User: What is the target?

Advisor: It is a 3-oxoacyl-[acyl-carrier protein] reductase from Onygenales, possibly just one domain of it.

User: Here are the target and a 75-residue minibinder.

Target: MSARLQDKVAVITGSSNGIGRAIALRYAAEGAYVVCSDIDPASKGDGDKPTHEAINETYPVASGGKAASRAVFVKADASVSDDVENLVKECVKAFGRLDM

Starting design: SYVPVIIKIDADADEDEIEDIVKIALKRARKAVAKDPKKYKGILVNIQVKGDDGSEEENEKMAENILKAFAKVLN

Folding the sequences together gives this model.
């Protein structure tokens, strides 16, 4: 399958529900590594598992690959303050860079 | 530091509108990084969709349109 975001690294805010969840899942399906960010990792719909867990179950990374997992969760308030800076730090820590 | 890019998209935006918004925002951000590459390590993108109250199908369609726009610009 063509992977349009292969090895790209993205931070998705508001990722536990709604469009943010859809974006995170779709990016992972196209080969991206994703930091899933929200105030709460739990999805409010249908008893769905947290987005990062769903990604890791569906799109696991190969043993010995670039990263330990396809996705990680980082709790953050979506405001523009210190939480955004922490998101960048955690993204670089987990995946070595940030592409988007 | 990272150049912040906040991309605001209306929930009813079509594929062409989304592509244009993403292209303009990323082009501006890449230009800003190029002006001071010692200061800026890259771009931080925060996608905000107004009226995020659609069905699951509508949300997945919007996510696909956003993905297409980013893939086109990044490739």
């Amino acid at each position: 399958m063509s992977a349009r975001l292969q090895d790209k690294v993205a931070v998705i805010t508001g990722s536990s529900n709604g469009i943010g969840r859809a974006i995170a899942l779709r990016y992972a399906a196209e080969g991206a590594y994703v930091v899933c960010s929200d105030i709460d990792p739990a999805s409010k719909g249908d008893g769905d598992k947290p987005t990062h867990e769903a990604i890791n179950e569906t799109y696991p990374v190969a043993s010995g690959g670039k990263a330990a997992s396809r996705a990680v969760f980082v709790k953050a308030d979506a405001s523009v303050s210190d939480d955004v800076e922490n998101l960048v730090k955690e993204c670089v820590k987990a995946f070595g860079r940030l592409d988007m | 530091s990272y150049v912040p890019v906040i991309i605001k998209i209306d929930a009813d935006a079509d594929e062409d509108e989304i592509e244009d918004i993403v292209k303009i925002a990323l082009k501006r951000a890449r230009k800003a990084v190029a002006k001071d590459p010692k200061k800026y390590k890259g771009i931080l993108v925060n996608i905000q969709v107004k009226g995020d109250d659609g069905s699951e199908e509508e949300n997945e369609k919007m996510a696909e349109n956003i993905l297409k726009a980013f893939a086109k610009v990044l490739n």

Where is the site?

Advisor: It spans the target's strand from Ala10 to Thr13, helices bearing Ile19 to Glu30 and Val84 to Val92, and loop residues including Arg4, Leu98 and Met100. All structures and binding effects discussed here are computed, not measured.

User: The first design changes the binder's glutamate 64 to alanine and lysine 68 to arginine. Glu64 forms salt bridges with target Arg4 and Arg26, while Lys68 grazes that Arg4. What happens to affinity?

Advisor: Predicted affinity falls, so the starting design remains the current lead. The complex cannot be placed with confidence, leaving the new contacts unknown. Losing an acid beside target arginines may hurt, but the substitutions are not separated.

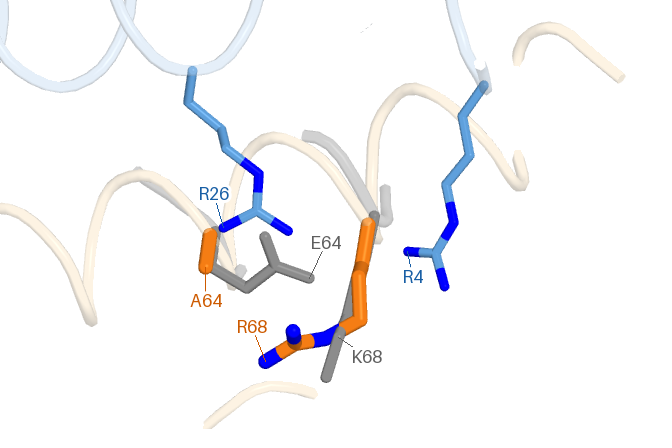
Glutamate 64 to alanine and lysine 68 to arginine near target Arg4 and Arg26, with old side chains gray, new ones orange and target residues blue. Only one of the repeated predictions is pictured each time, with dashes for its possible hydrogen bonds; some don't hold up in repeat predictions, and the text doesn't count them.

User: Leucine 44, on the binder's second strand, rests against target Val84, Val88 and Leu98. Would you keep a change to phenylalanine or drop it?

Advisor: Keep it; predicted binding improves, making this the current lead. The ring retains those contacts and reaches target Val11 and Leu87, probably filling the hydrophobic patch more fully.

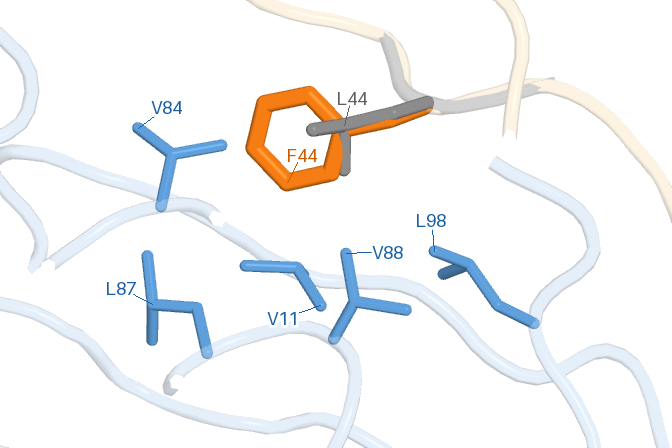
Leucine 44 to phenylalanine among target Val11, Val84, Leu87, Val88 and Leu98.

User: Binder Val49 touches target Ile19, and Ile66, in the second helix, touches target Ile23. Is valine 49 to alanine with isoleucine 66 to leucine harmful or helpful?

Advisor: Harmful in the prediction, so both are dropped. Each keeps its partner, while binder Asn75 loses a hydrogen bond to target Arg4's backbone. The contacts offer no clear explanation.

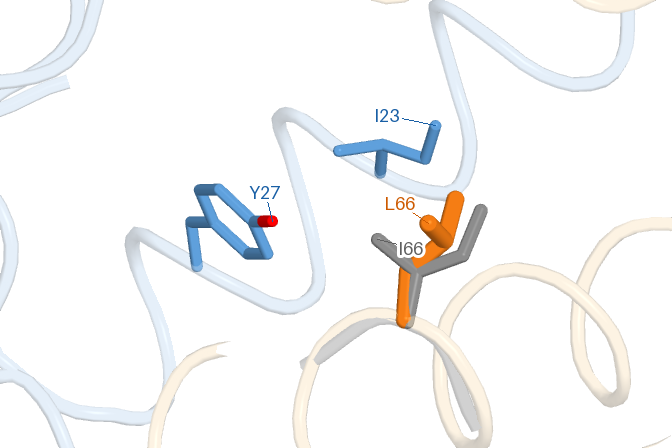
Isoleucine 66 to leucine beside target Ile23 and Tyr27.

User: Valine 45, on the binder's second strand, leans on target Met100. Does changing it to lysine reduce binding?

Advisor: Yes, modelled binding declines, and valine stays. Lysine still meets Met100 and hydrogen-bonds to target Asp99's backbone, but binder Phe44 loses target Val88, and the Asn75 bond goes. A long, charged side chain may unsettle this hydrophobic stretch.

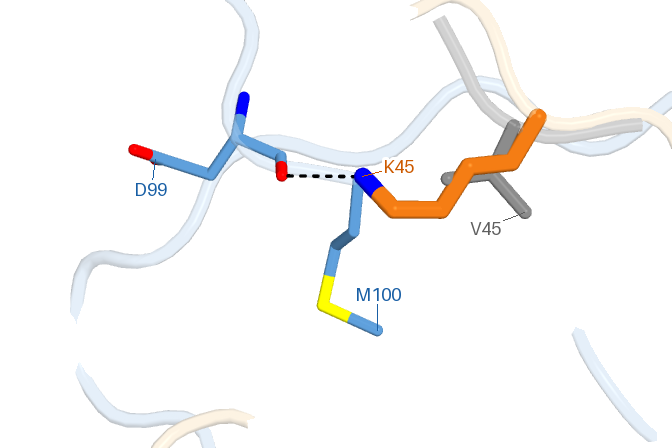
Valine 45 to lysine beside target Asp99 and Met100.

User: Next come phenylalanine 44 to alanine, asparagine 46 to isoleucine and alanine 71 to valine. Phe44 covers the target's Val88 patch, Asn46 hydrogen-bonds to target Thr13, and Ala71 brushes target Arg4 and Leu5. Would you expect a looser hold?

Advisor: No, the predicted hold tightens, and this becomes the current lead. Ala44 keeps target Val88 and Leu98, Ile46 meets target Val11, and Val71 meets target Arg4. Binder Val45 and Ile47 gain backbone hydrogen bonds with target Val11, Tyr2 shifts from target Val88 to Val92, and the Asn75 bond disappears. Better strand pairing may outweigh the lost ring, though no single substitution can take the credit.

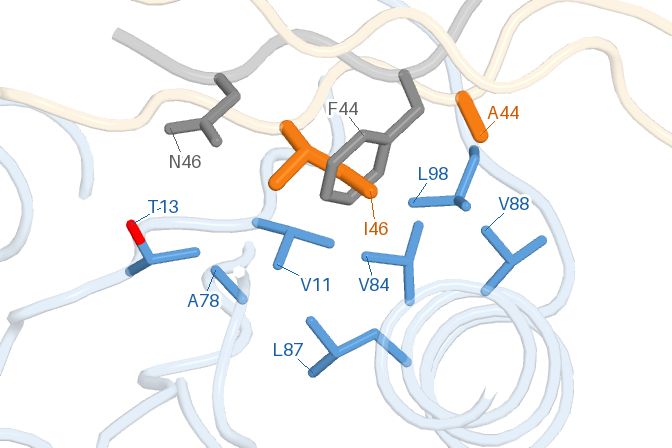
Phenylalanine 44 to alanine and asparagine 46 to isoleucine near target Val11, Thr13, Val88 and Leu98.

User: Binder Glu64 still pairs with target Arg4 and Arg26. What does glutamate 64 to aspartate do to affinity?

Advisor: It leaves predicted affinity about the same, so glutamate stays. The shorter acid pairs only with Arg26, suggesting that the bridge to Arg4 is dispensable.

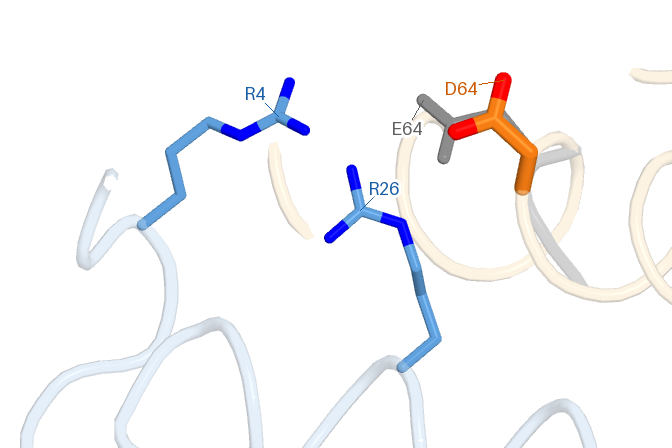
Glutamate 64 to aspartate beside target Arg4 and Arg26.

User: Leu67, in the binder's second helix, contacts target Leu5, Arg26, Tyr27 and Glu30; its terminal Asn75 has no stable partner. Keep or drop leucine 67 to phenylalanine with asparagine 75 to glutamine?

Advisor: Either way; computed binding hardly shifts, and the current lead stands. Phe67 trades target Tyr27 for Arg4, binder Glu64 loses its bridge to that arginine, and Gln75 stays free. The ring seems to fit without adding anything.

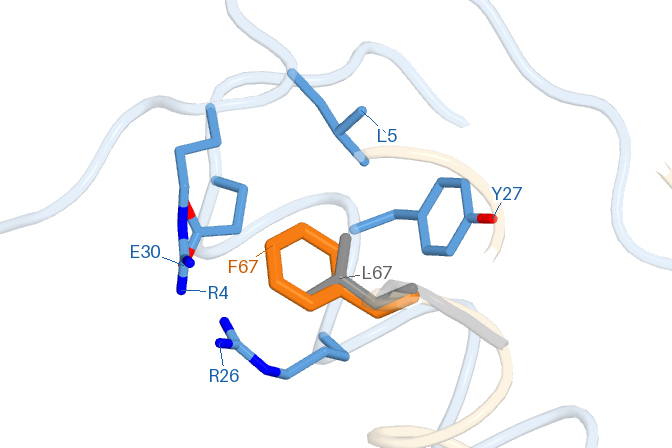
Leucine 67 to phenylalanine among target Arg4, Leu5, Arg26, Tyr27 and Glu30.

User: Is leucine 67 to phenylalanine harmful or helpful alongside alanine 44 to methionine? Ala44 touches target Val88 and Leu98.

Advisor: Neither; the prediction is roughly neutral, so neither is adopted. Phe67 behaves as before, and Met44 exchanges target Leu98 for Val11. With Ile46 already against Val11, extra bulk at 44 may be redundant.

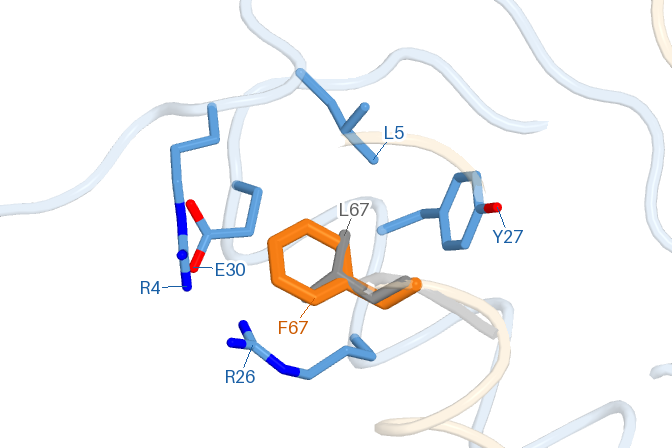
Leucine 67 to phenylalanine near target Arg4, Leu5, Arg26 and Glu30.

User: Consider aspartate 53 to glycine, leucine 67 to tyrosine and valine 71 to lysine. Asp53, in a binder loop, touches target Gly18 and hydrogen-bonds to target Ile19's backbone. Leu67 sits by target Tyr27, and Val71 on target Arg4. Do these reduce binding?

Advisor: Yes, predicted binding drops, and the set is discarded. Tyr67 adds a hydrogen bond to target Glu30, but Gly53 only skims Ile19, Lys71 brings positive charge near Arg4, and binder Glu64 loses that arginine. Repulsion and the lost loop contacts are both plausible causes.

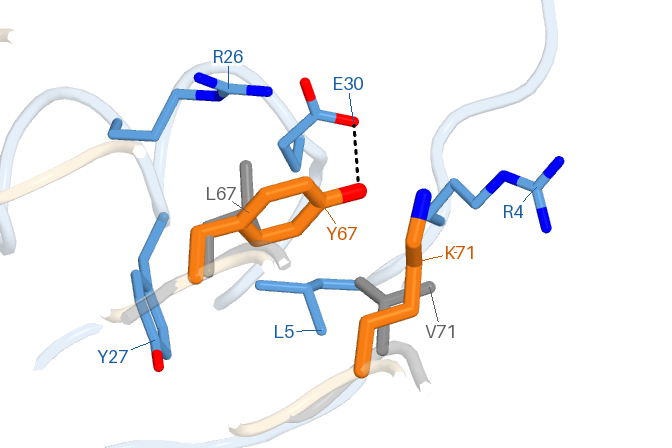
Leucine 67 to tyrosine and valine 71 to lysine near target Arg4, Tyr27 and Glu30.

User: Would aspartate 53 to glutamine, glutamate 60 to valine and glutamate 64 to tryptophan loosen the hold? Asp53 meets target Gly18 and Ile19, Glu60 grazes target Ala22, and Glu64 bridges the target arginines.

Advisor: Yes, the modelled hold loosens, so the current lead is unchanged. Gln53 and Val60 preserve the old contacts, while Trp64 lies against target Arg26 with no salt bridge. Lost charge pairing is a likely contributor.

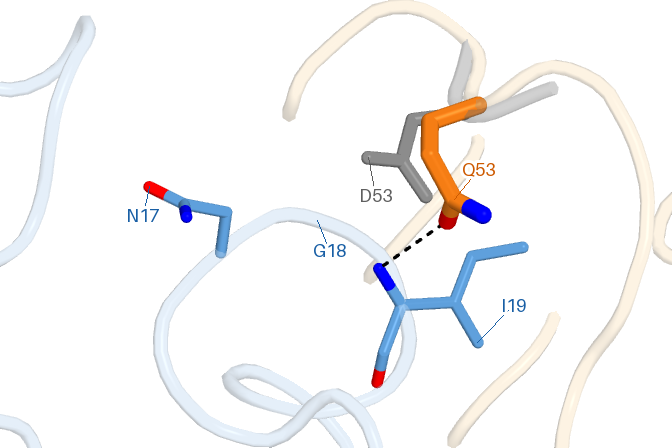
Aspartate 53 to glutamine beside target Asn17, Gly18 and Ile19.

User: What do valine 45 to histidine, glutamate 64 to aspartate and leucine 67 to isoleucine do to affinity? Val45 pairs with target Val11 and touches Met100, Glu64 bridges the arginines, and Leu67 spans target Leu5 to Glu30.

Advisor: They lower predicted affinity and are not kept. His45 retains Met100 but loses the backbone pairing, Ile67 loses Glu30, and Asp64 bridges both arginines here. Since aspartate alone is neutral, suspicion falls on the other substitutions.

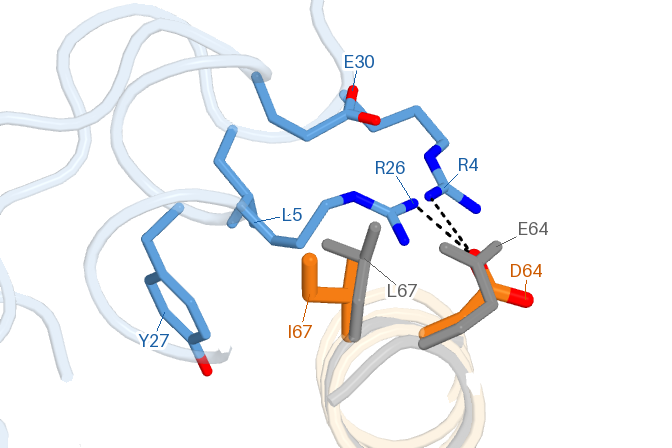
Leucine 67 to isoleucine and glutamate 64 to aspartate near target Arg4, Arg26, Tyr27 and Glu30.

User: Isoleucine 43, on the binder's second strand, only brushes target Leu98 and Asp99. Would you keep a change to methionine?

Advisor: It makes little predicted difference, so isoleucine stays. Methionine finds no lasting contact, so apparently little is gained or lost.

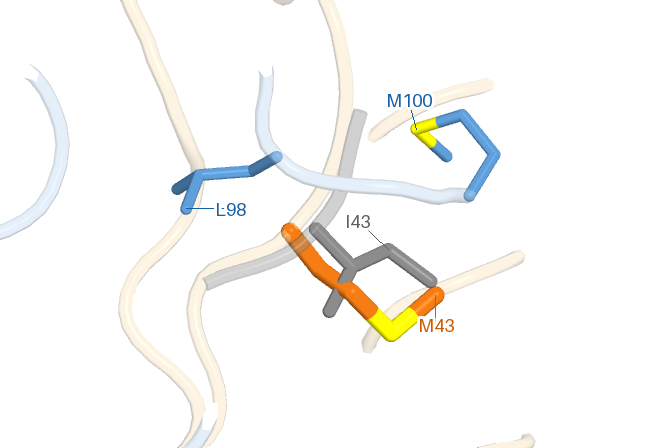
Isoleucine 43 to methionine near target Leu98 and Met100.

User: Is valine 3 to leucine with isoleucine 43 to tyrosine harmful or helpful? Val3, on the binder's first strand, has no steady target partner, and Ile43 has only those glancing contacts.

Advisor: Helpful in the prediction, and this is now the current lead. Tyr43 lies against target Met100 and hydrogen-bonds to its backbone, while binder Pro4 gains target Val84. Tyrosine's ring and hydrogen bonding may supply what methionine cannot, though Leu3, still without a target partner, could help indirectly.

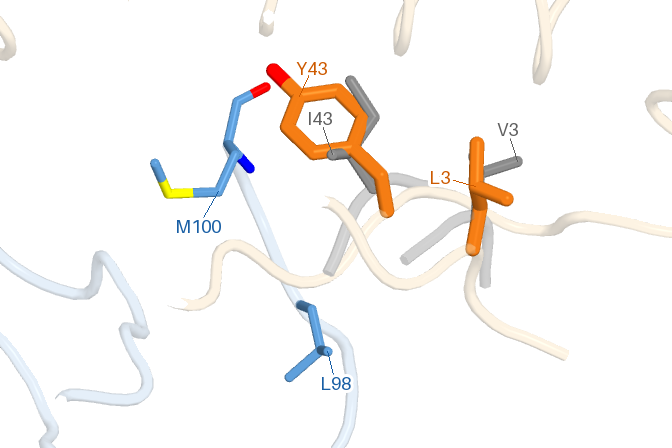
Isoleucine 43 to tyrosine and valine 3 to leucine, with target Leu98 and Met100.

User: Binder Gln48 skims target Thr13 and Ala78, and Phe70 packs against target Tyr27 and Met100. Does glutamine 48 to tyrosine with phenylalanine 70 to tyrosine reduce binding?

Advisor: Yes, computed binding weakens, and both are dropped. Tyr48 only grazes Thr13 and Tyr70 keeps its partners, but hydrogen bonds vanish from binder Tyr43 to target Met100 and binder Val45 to target Val11. Either new tyrosine might nudge the strand out of place.

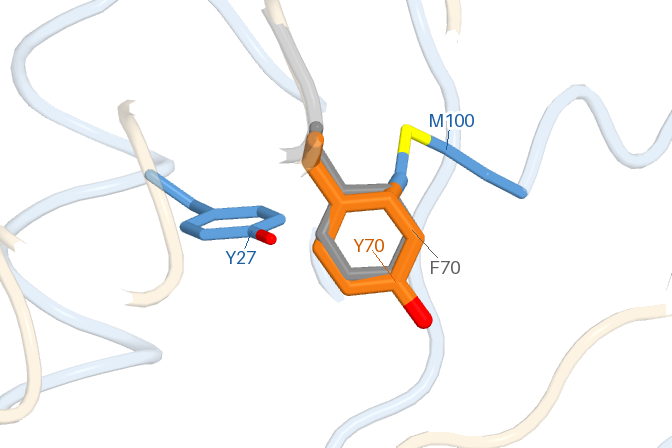
Phenylalanine 70 to tyrosine beside target Tyr27 and Met100.

User: Binder Ile66 contacts target Ile23 and Tyr27, and Val71 contacts target Arg4 and Leu5. Would isoleucine 66 to proline with valine 71 to methionine loosen the hold?

Advisor: Yes, the predicted hold is far weaker, so neither carries forward. Met71 keeps its partners, while Pro66 loses Tyr27. Proline lacks the backbone hydrogen that a helix needs, making it the likelier cause.

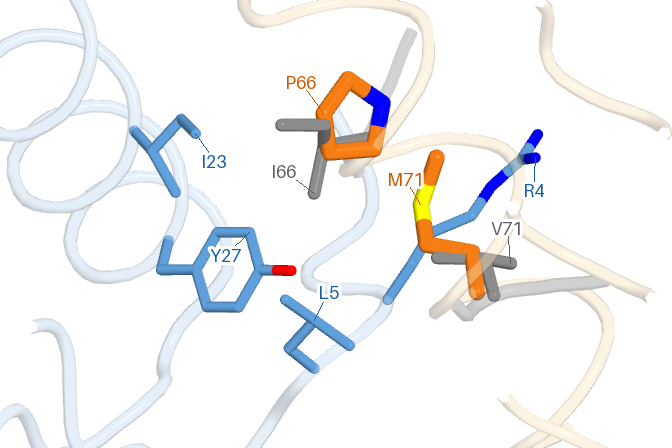
Isoleucine 66 to proline and valine 71 to methionine near target Arg4, Leu5, Ile23 and Tyr27.

User: What do valine 45 to leucine, methionine 62 to tyrosine and phenylalanine 70 to aspartate do to affinity? Val45 and Phe70 both touch target Met100, and Met62 touches target Ile19.

Advisor: Predicted affinity falls sharply, and the current lead stands. Leu45 keeps its backbone pairing, Tyr62 keeps Ile19, and Asp70 hydrogen-bonds to target Tyr27, but both 45 and 70 lose Met100. Placing a charge in this hydrophobic cluster is probably costly.

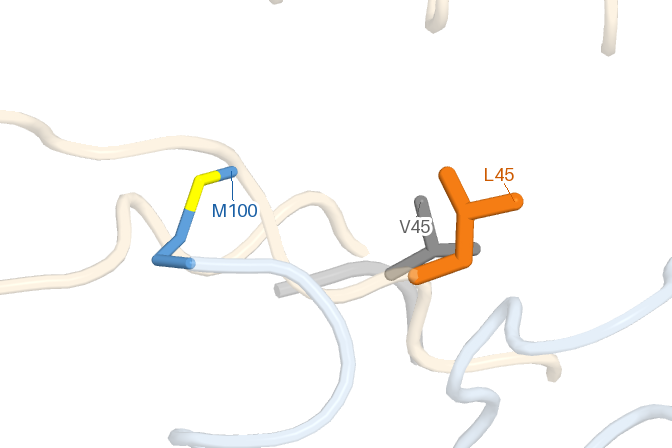
Valine 45 to leucine beside target Met100.

User: Keep or drop proline 4 to arginine with glutamate 60 to proline? Binder Pro4 rests on target Val84 and Val88, and Glu60 grazes target Ala22.

Advisor: Drop them; modelled binding suffers greatly. The binder's new arginine hydrogen-bonds to target Ser81 but loses Val88, binder Ile6 loses Val84, and Tyr43 leaves target Met100. Pro60 still grazes Ala22. Disturbed hydrophobic packing, a proline in the helix, or both could be responsible.

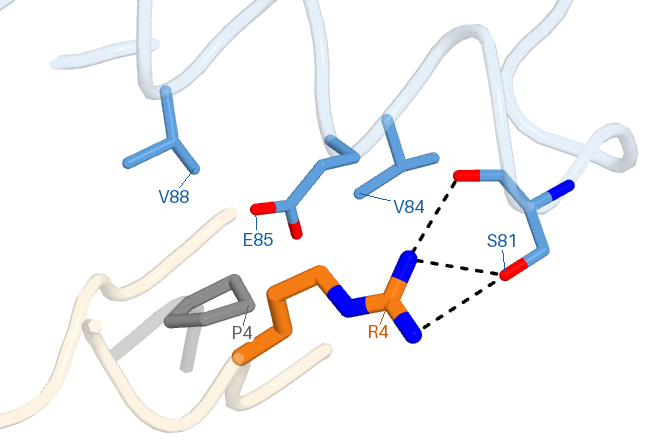
Proline 4 to arginine near target Ser81, Val84, Glu85 and Val88.

User: Binder Tyr2 touches target Val92 and Leu98. Ile47 pairs with target Val11 and Thr13 and packs against target Ile12 and Tyr27. Is tyrosine 2 to phenylalanine with isoleucine 47 to valine harmful or helpful?

Advisor: Harmful by prediction, so both are dropped. Phe2 keeps its contacts, and Val47 keeps the pairing and Ile12 but no longer reaches Tyr27. The shorter side chain may leave a gap, though the missing hydroxyl at position 2 could also matter.

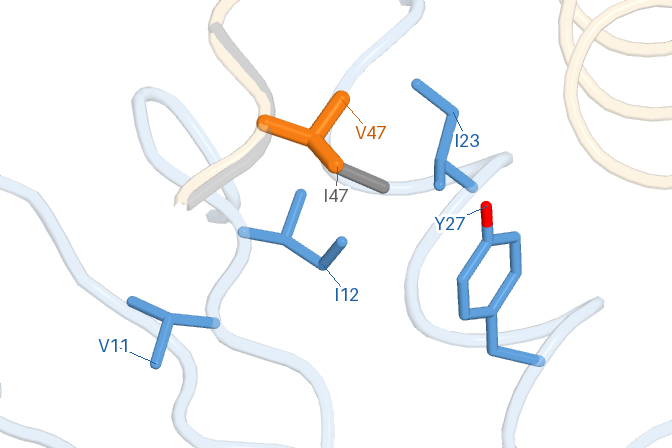
Isoleucine 47 to valine among target Val11, Ile12, Ile23 and Tyr27.

User: Which design is best overall?

Advisor: The one carrying Leu3, Tyr43, Ala44, Ile46 and Val71. Its predicted binding is far better than the starting design's, with a confidently modelled interface.

Final design: SYLPVIIKIDADADEDEIEDIVKIALKRARKAVAKDPKKYKGYAVIIQVKGDDGSEEENEKMAENILKAFVKVLN

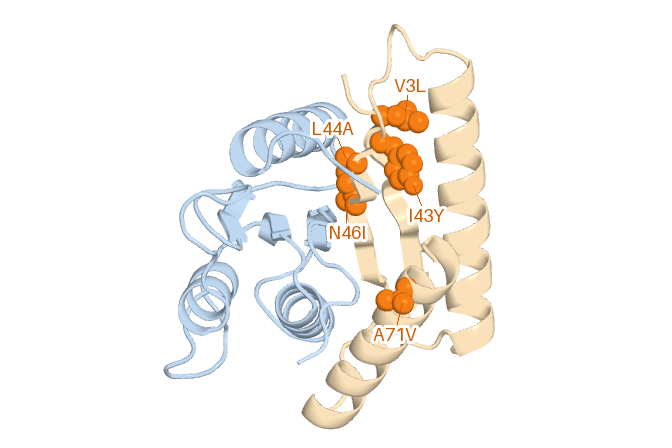
The whole final complex, with the target pale blue, the binder pale orange and side chains that differ from the start as orange spheres.

User: What does this target want from a binder?

Advisor: The predictions favor a strand paired with target Val11 and Thr13, with valine at binder position 45 and isoleucine at 46 and 47. Position 44 accepts small or large hydrophobic side chains, depending on its neighbors. Binder Tyr43, Val45, Phe70 and Leu74 surround target Met100, while Tyr2, Pro4 and Ile6 cover the patch from target Val84 to Leu98.

Along the binder's helix, they favor hydrophobic side chains at 62, 66, 67 and 71, facing target Ile19, Ile23, Tyr27 and Leu5, and an acid at 64 for target Arg26. Binder Asp53 adds a hydrogen bond to target Ile19's backbone.

They disfavor proline in that helix, charge at 45 or 70, and lysine beside target Arg4, although most of this evidence comes from combined substitutions. A new side-chain hydrogen bond seems poor compensation for lost hydrophobic packing or strand pairing.